Engineer: An arginine on one of the target's strands, lying between a glutamate and some hydrophobic side chains, marks this site. The target is a polyketide cyclase from Nocardia nova, possibly a single domain of it.

Target sequence: MGTDVVEAVAEVSGHRPEVWDLLISPGTYTRLFTGISSCECLADDGDSKLLRFGLCSARTGPRSVSAHITIGRYGRSFELDSPSSGFFANVRLHTVRDHTRVVVIVLVSGRWRPDRTPISHSAVSRWTEAGLGRLSELAEAGGPPAAAAPVLARRT

Starting minibinder, 65 residues: MNKELIETIKKKREDKKEIYSLKKKLRKSGGGDKSIIKELDKVIKSYKEYQRMADELFDELAAAA

Backbone model:
């Protein structure tokens, strides 16, 4: 029952629709999280997206993983799930006056596939918090996400 | 952290995994296996209930925002 839970909360300057657009845009992830070198949208059917993340680490070298974004309530919640890497994140947004509170709950399996290094709770927490800090910076700069054109493949 | 919300999200995720597994089995069977269809419907209903519960818990936490 080795599922560790990481919670991170950020107060992001920006209205919820703008912050939402950043968070569901594939190009945003390379700007938020260290170790993500690319993110390509392979399919987008409105309610879900299939993404391919390019990952880069000095330990393992470049590799890629697939992940799915599933929209819960548009503009308010989504999940990012990569079964092959054992990573799951639930992301929720709500308006606080003139800014957005982003709440991220990450579930990290206590069991890792042999091609992934076990990672500590504190390392996941620091990585997640750093990404949310960069989200705040990106939202303040007003930088539009660099969206890749999706390649059609259905996910439901 | 709200323990009830976390546990609800965990249960929702487990249902999502089972839905993936059942959809894969159904496709391998050619799509007509009524036992798999029945189980898939049951798990989808459970998933949707956990989704609704998580939304409600989160909305309550966000109400002061």
């Amino acid at each position: 029952m080795g599922t560790d839970v990481v919670e991170a909360v950020a107060e992001v300057s920006g209205h919820r629709p703008e912050v939402w657009d950043l968070l569901i845009s594939p190009g945003t992830y390379t700007r938020l999280f260290t170790g993500i070198s690319s993110c390509e949208c392979l399919a987008d059917d409105g309610d879900s997206k299939l993404l391919r993340f390019g990952l880069c680490s000095a330990r393992t070298g470049p590799r890629s993983v697939s992940a799915h974004i599933t929209i819960g309530r548009y503009g308010r919640s989504f999940e990012l799930d990569s079964p092959s890497s054992g990573f799951f994140a639930n992301v929720r947004l709500h308006t606080v006056r003139d800014h957005t509170r982003v709440v991220v709950i990450v579930l990290v399996s206590g069991r890792w596939r042999p091609d992934r290094t076990p990672i500590s709770h504190s390392a996941v927490s620091r990585w997640t918090e750093a990404g949310l800090g960069r989200l705040s910076e990106l939202a303040e700069a007003g930088g539009p996400p660099a969206a890749a054109a999706p390649v059609l493949a259905r996910r439901t | 952290m709200n323990k009830e919300l976390i546990e609800t999200i965990k249960k929702k995720r487990e249902d999502k995994k089972e839905i993936y597994s059942l959809k894969k089995k159904l496709r391998k069977s050619g799509g007509g296996d009524k036992s798999i269809i029945k189980e898939l419907d049951k798990v989808i209903k459970s998933y949707k209930e956990y989704q609704r519960m998580a939304d409600e818990l989160f909305d309550e936490l966000a109400a002061a925002a």

How does the binder sit?

Analyst: Its first helix lays L5, I6, I9, K10 and R13 over a largely hydrophobic patch formed by the target's V5, F88, N90, I105 and L107. Its second helix meets that arginine, R92, along with the target's R73, H94 and V103. Every structure and outcome here is a computed prediction, with no experiment behind it.

Engineer: Each mutant is compared with the incumbent, the best design so far, and replacements are always in the binder. What does F58I do?

Analyst: It is inferior by the score. F58, on the second helix, rests against the target's R92, H94 and V103, whereas the mutant has no reliable pose. Isoleucine is hydrophobic too, so the ring's reach and flat face probably matter.

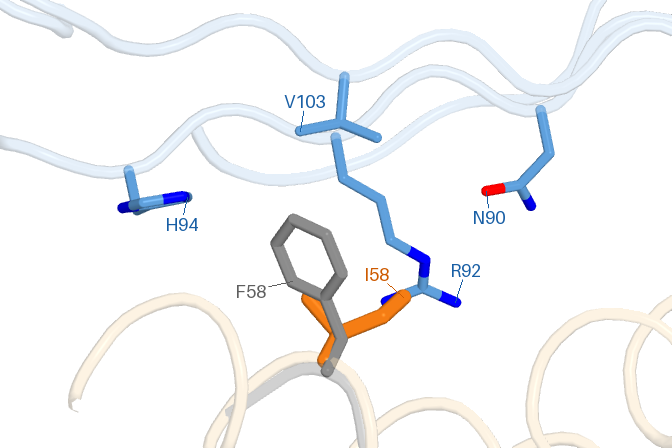
F58I near target R92, H94 and V103, with the old side chain gray, the new one orange and target residues blue. The close-ups each come from a single predicted structure, whose polar contacts are dashed; the text follows the consensus of the predictions, so the two can differ.

Engineer: And R13Y+D55W?

Analyst: The predicted effect is negative. In the incumbent, R13 leans on the target's F88 and L107, while D55 touches R73 and forms a salt bridge with R92. Tryptophan cannot supply that charge, but with the pose uncertain, neither replacement can be singled out.

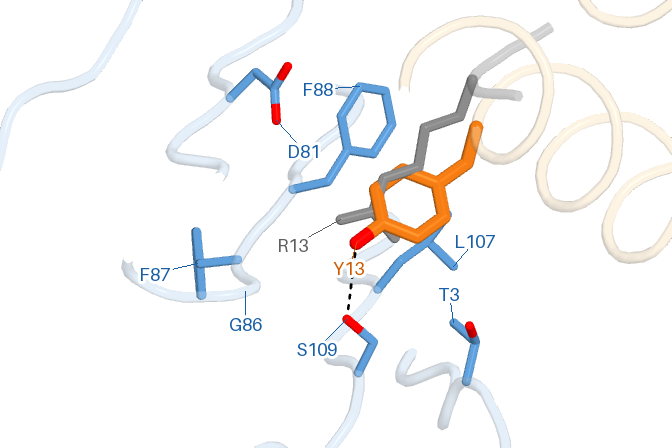
R13Y with target F88, L107 and S109.

Engineer: What about M1K+I6Y+R13F+F58Y?

Analyst: That mutant is predicted to bind more weakly. It alters M1, in the opening loop against the target's E7, and I6, against V5, as well as the R13 and F58 contacts. The new rings may fit poorly, though no dependable pose shows this.

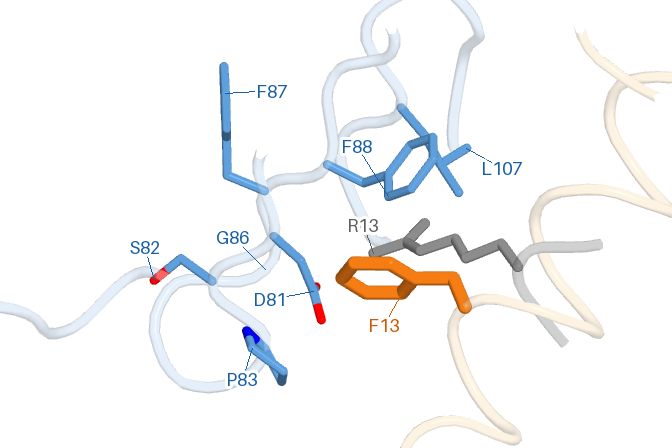
R13F with target D81, F88 and L107.

Engineer: How does L5Y fare?

Analyst: It is far superior by the score and becomes the incumbent. Leucine packs against the target's I105; tyrosine instead hydrogen-bonds to N90 and R92. Its hydroxyl apparently reaches polar partners at the edge of the hydrophobic patch, which leucine cannot satisfy. Being the only replacement, it gets the credit.

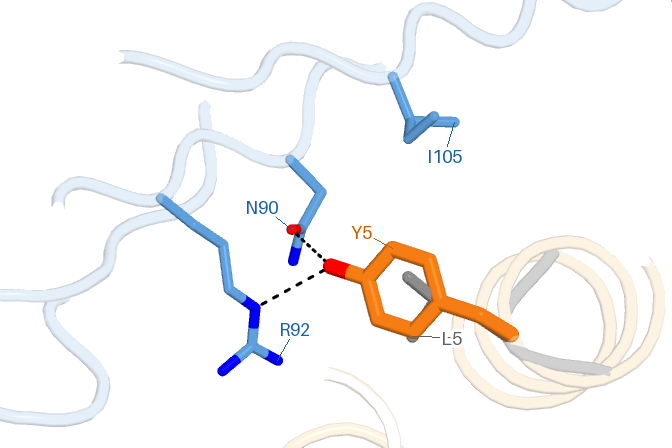
L5Y with target N90, R92 and I105.

Engineer: With Y5 in place, what does R13S+K16F do?

Analyst: It is predicted to be strongly deleterious, and the placement becomes uncertain. The incumbent's R13 adds a hydrogen bond to the target's L107 backbone to its packing, and K16 bonds to T70 and pairs with E79. Phenylalanine can do neither of lysine's jobs, which may contribute.

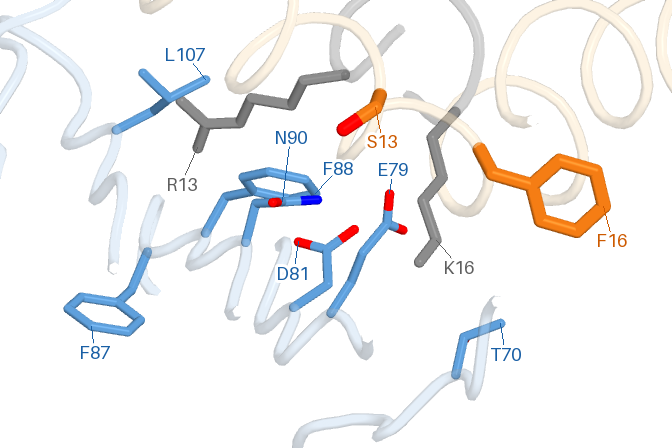
R13S+K16F with target T70, E79, F88 and L107.

Engineer: And Y5R+D59Q?

Analyst: Much weaker binding is predicted, without a trustworthy pose. The pair removes the tyrosine that bonds to the target's N90 and R92, and the second-helix aspartate that pairs with R73. Both shift the charge in the positive direction, plausibly a poor match for those arginines.

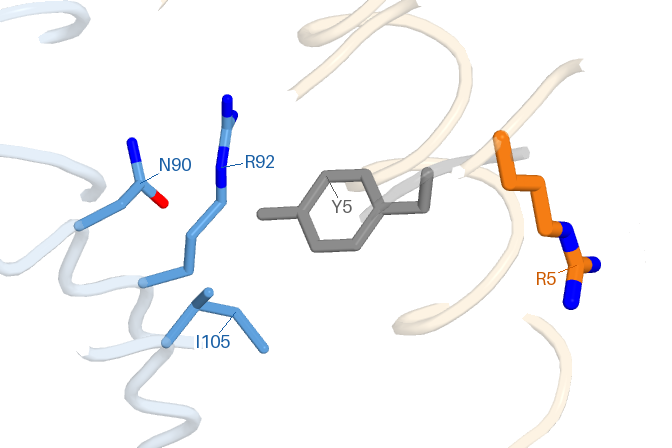
Y5R with target N90, R92 and I105.

Engineer: What happens with D59N alone?

Analyst: The predicted effect is strongly negative. The salt bridge to the target's R73 gives way to a hydrogen bond with R92, and the binder shifts. Y5 loses its bond to R92, I9 leaves N90, and both move onto L107, displacing K10. Asparagine has nearly aspartate's shape, so the charge seems to hold the binder in register.

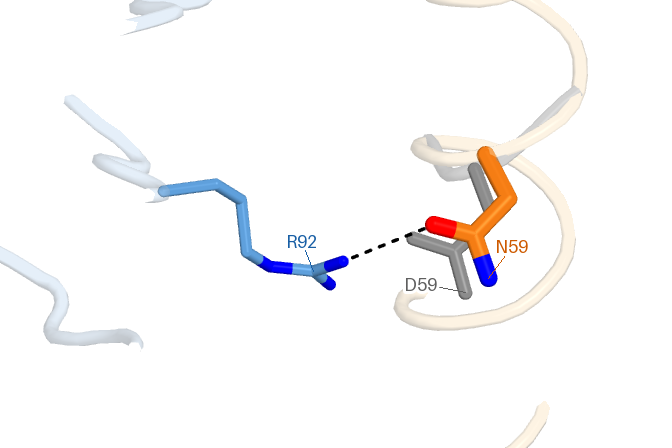
D59N with target R92.

Engineer: How about I9L+K12M+K16R+D55S?

Analyst: This mutant is predicted to bind more tightly and takes over as incumbent. L9 keeps the contact with the target's N90 and adds I105. M12 packs against E79 where lysine made a salt bridge. R16 trades T70 and E79 for a salt bridge to D81 and packing on F88, helped perhaps by arginine's long, flat end. S55 holds R92 by a hydrogen bond instead of a salt bridge. Elsewhere, the binder's Q51 gains a bond to E79, and K10 slips off L107. The gain belongs to the set as a whole.

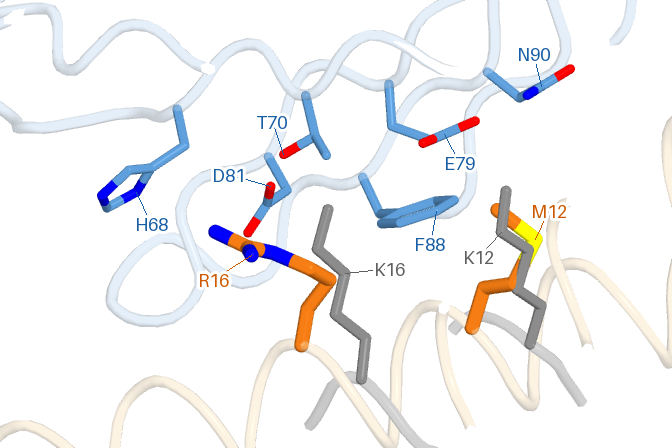
K16R and K12M with target T70, E79, D81 and F88.

Engineer: What does Y47Q+Q51N do to that design?

Analyst: By the score, it is far inferior. Both original residues hydrogen-bond from the second helix to the target's E79, and Y47 also lies against T70. Q47 makes no lasting contact, and N51 only grazes G72, E79 and R92, so the shorter side chains seem to lack reach. R16 swings from D81 to E79 and T70, and the binder's Y20 bonds to D81, evidently without compensating.

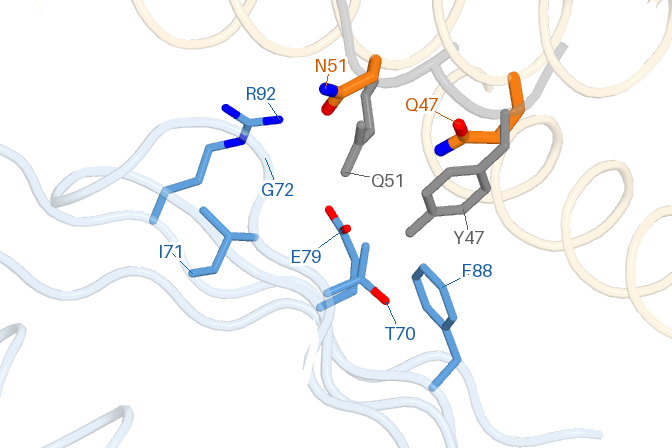
Y47Q+Q51N with target T70, G72, E79 and R92.

Engineer: And L9P+Y47H+S55E+F58Q?

Analyst: The set is predicted to be highly deleterious, with no convincing pose. It disturbs L9 on the target's N90 and I105, Y47 on E79, and both S55 and F58 on R92. Proline also tends to break helices, one possible cause among several.

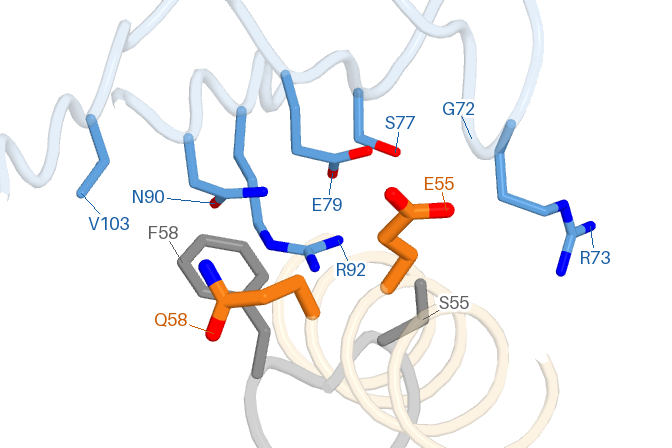
F58Q and S55E with target R73, R92 and V103.

Engineer: What is the outcome for M1A+I6V+R16L+F58Y?

Analyst: It is predicted to bind far more weakly. Alanine and valine offer less surface to the target's V5, E7 and I105, leucine cannot pair with D81, and tyrosine adds a hydroxyl to the ring beside V103. These are only suspects, since the mutant cannot be placed reliably.

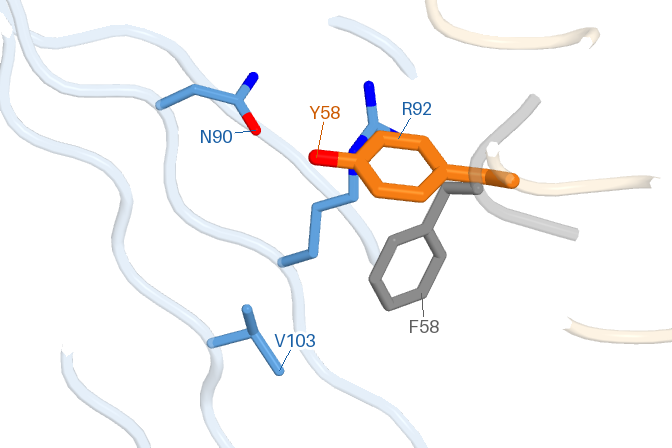
F58Y with target N90, R92 and V103.

Engineer: What about Y5R+K10V+R13N+R16W?

Analyst: The predicted effect is large and negative, and the pose is again in doubt. K10 only brushes the target, but Y5 bonds to N90 and R92, R13 now bonds to S109, and R16 pairs with D81. Losing so much of the first helix's polar network is a plausible explanation.

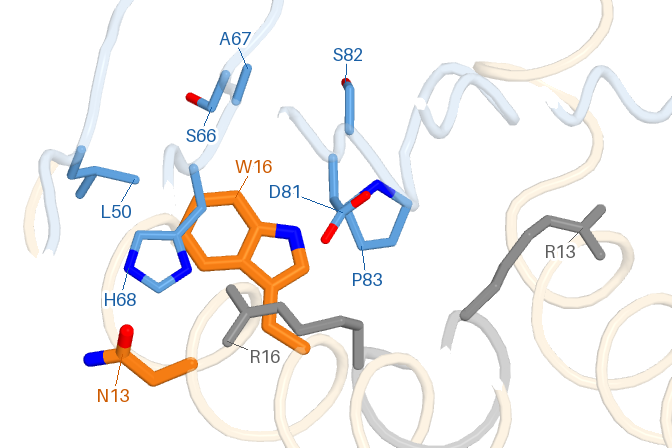
R16W and R13N with target H68, D81 and P83.

Engineer: And A54G+S55L?

Analyst: That is markedly inferior by the score. Position 54 scarcely meets the target's R92 either way, while L55 packs against R73 in place of serine's bond to R92. New contacts appear, binder Y5 with I105, Q51 with G72 and D59 with R76, so contacts alone explain little. The lost bond could matter, as could glycine loosening the helix.

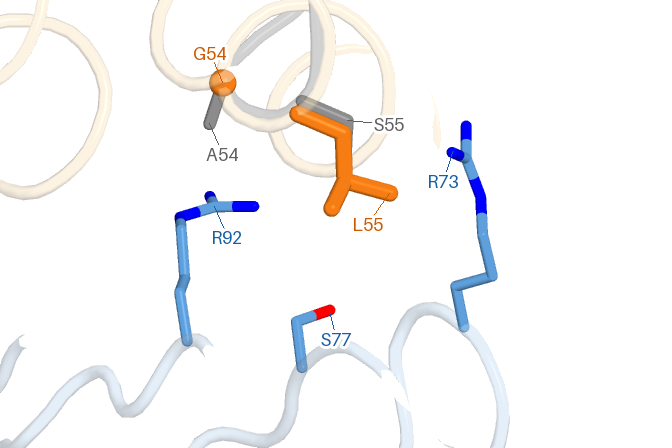
A54G+S55L with target R73, S77 and R92.

Engineer: How does Y20N+Q51M+S55Y+F58H compare?

Analyst: Binding is predicted to be much weaker, and no clear pose emerges. In the incumbent, Y20 rests on the target's P83, Q51 bonds to E79, and S55 and F58 meet R92. Methionine cannot reproduce glutamine's bond and histidine is smaller and more polar than phenylalanine, but the effects are inseparable.

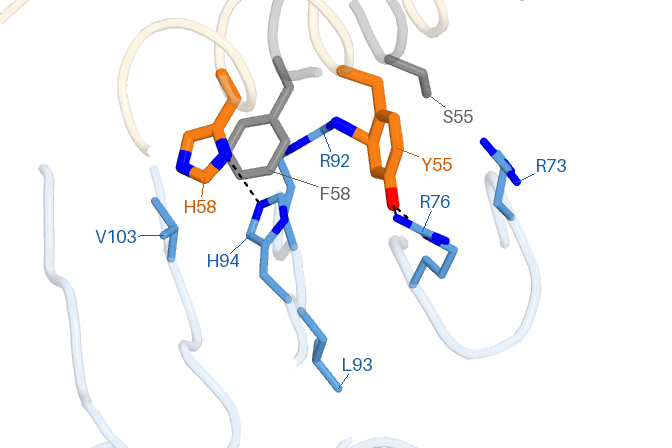
F58H and S55Y with target R73, R92, H94 and V103.

Engineer: And R13Y+F58R?

Analyst: This pair is predicted to be severely deleterious. R13 packs on the target's F88 and L107, and F58 on R92 and V103; the mutant's contacts are uncertain. Arginine at 58 would put a positive charge beside R92, so the tyrosine need not be responsible.

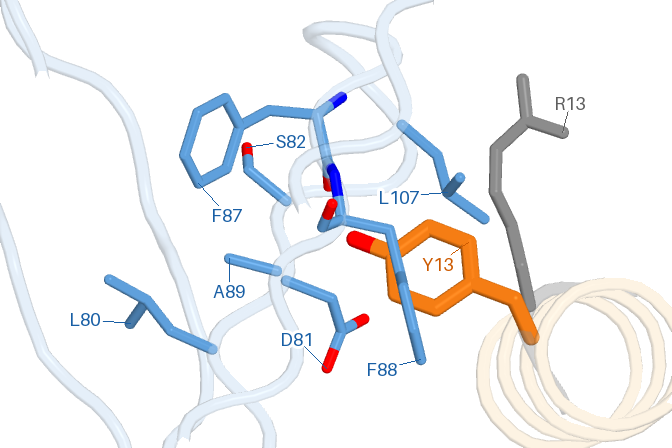
R13Y with target D81, F88 and L107.

Engineer: What does R13A+Y20H do?

Analyst: It is predicted to be beneficial and is the new incumbent. A13 still touches the target's F88 but gives up L107 and the bond to S109, while the binder's K10 regains L107. H20 keeps a ring against P83. The contacts do not clearly explain the gain, and neither replacement is isolated. Still, R13 is dispensable here, which cautions against blaming its loss for the earlier setbacks.

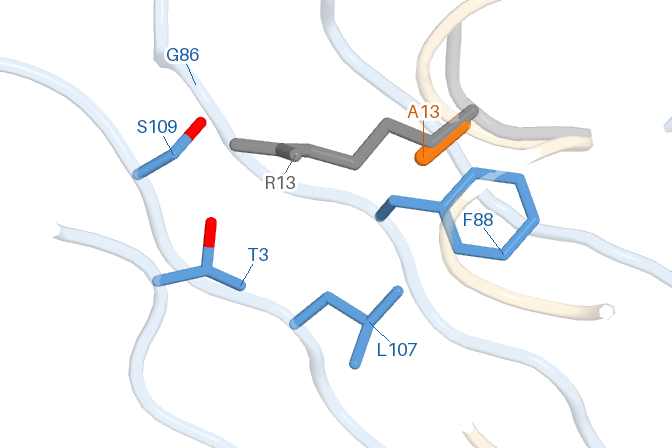
R13A with target F88, L107 and S109.

Engineer: And M1N+Y5E+K10H+Y47F?

Analyst: The score rates it far inferior. N1 loses methionine's hold on the target's E7 and I105, while H10 stays on L107. E5 forms a salt bridge with R92 but drops the bond to N90. F47 touches T70 and, lacking a hydroxyl, cannot bond to E79. Q51 gains G72, but S55 loses R92 and F58 loses V103. A new charge pair apparently cannot offset these losses.

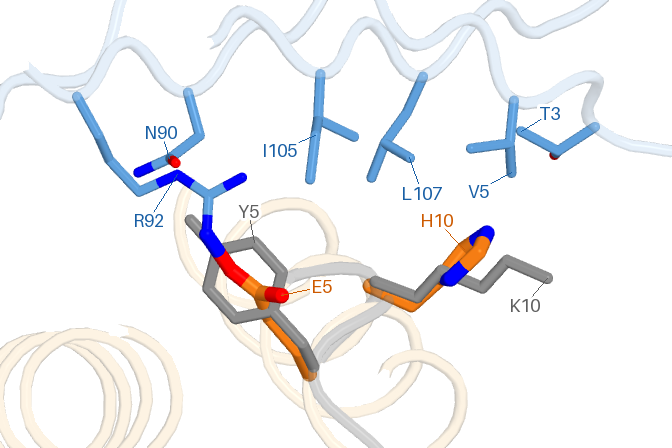
Y5E and K10H with target N90, R92, I105 and L107.

Engineer: Which design is best overall?

Analyst: The one carrying L5Y+I9L+K12M+R13A+K16R+Y20H+D55S. It is far superior to the start by the score, and its interface is predicted with confidence.

Final sequence: MNKEYIETLKKMAEDRKEIHSLKKKLRKSGGGDKSIIKELDKVIKSYKEYQRMASELFDELAAAA

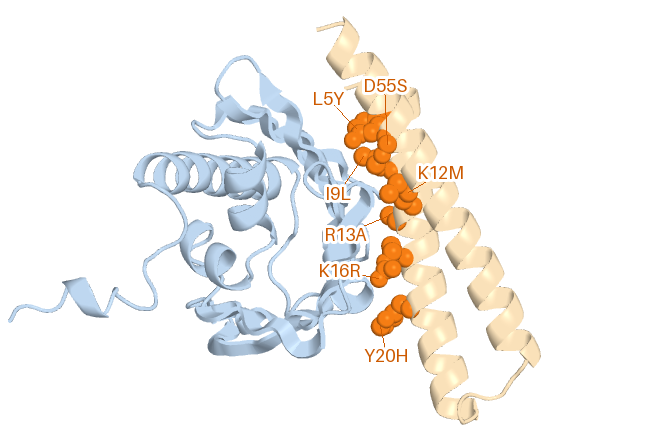
The final complex, target pale blue and binder pale orange, with side chains that differ from the start as orange spheres.

Engineer: So what does this target want from a binder?

Analyst: The predictions favor surrounding the target's R92, with tyrosine at binder position 5 bonding to it and N90, and phenylalanine at 58 covering it, H94 and V103. They also favor aspartate at 59 facing R73. Single replacements support those choices.

The rest comes from combined changes and is less certain. The predictions favor nonpolar residues at 1, 6, 9 and 12 along the first helix, alanine at 13 against F88, arginine at 16 for D81, and a ring at 20 on P83. On the second helix, they favor long hydrogen-bond donors at 47 and 51 for E79, and a small polar residue at 55 for R92. They argue against neutralizing 59, replacing the phenylalanine at 58, shortening 47 and 51 together, or putting bulk at 55, and more tentatively against positive charge near R92 and proline or glycine within the helices.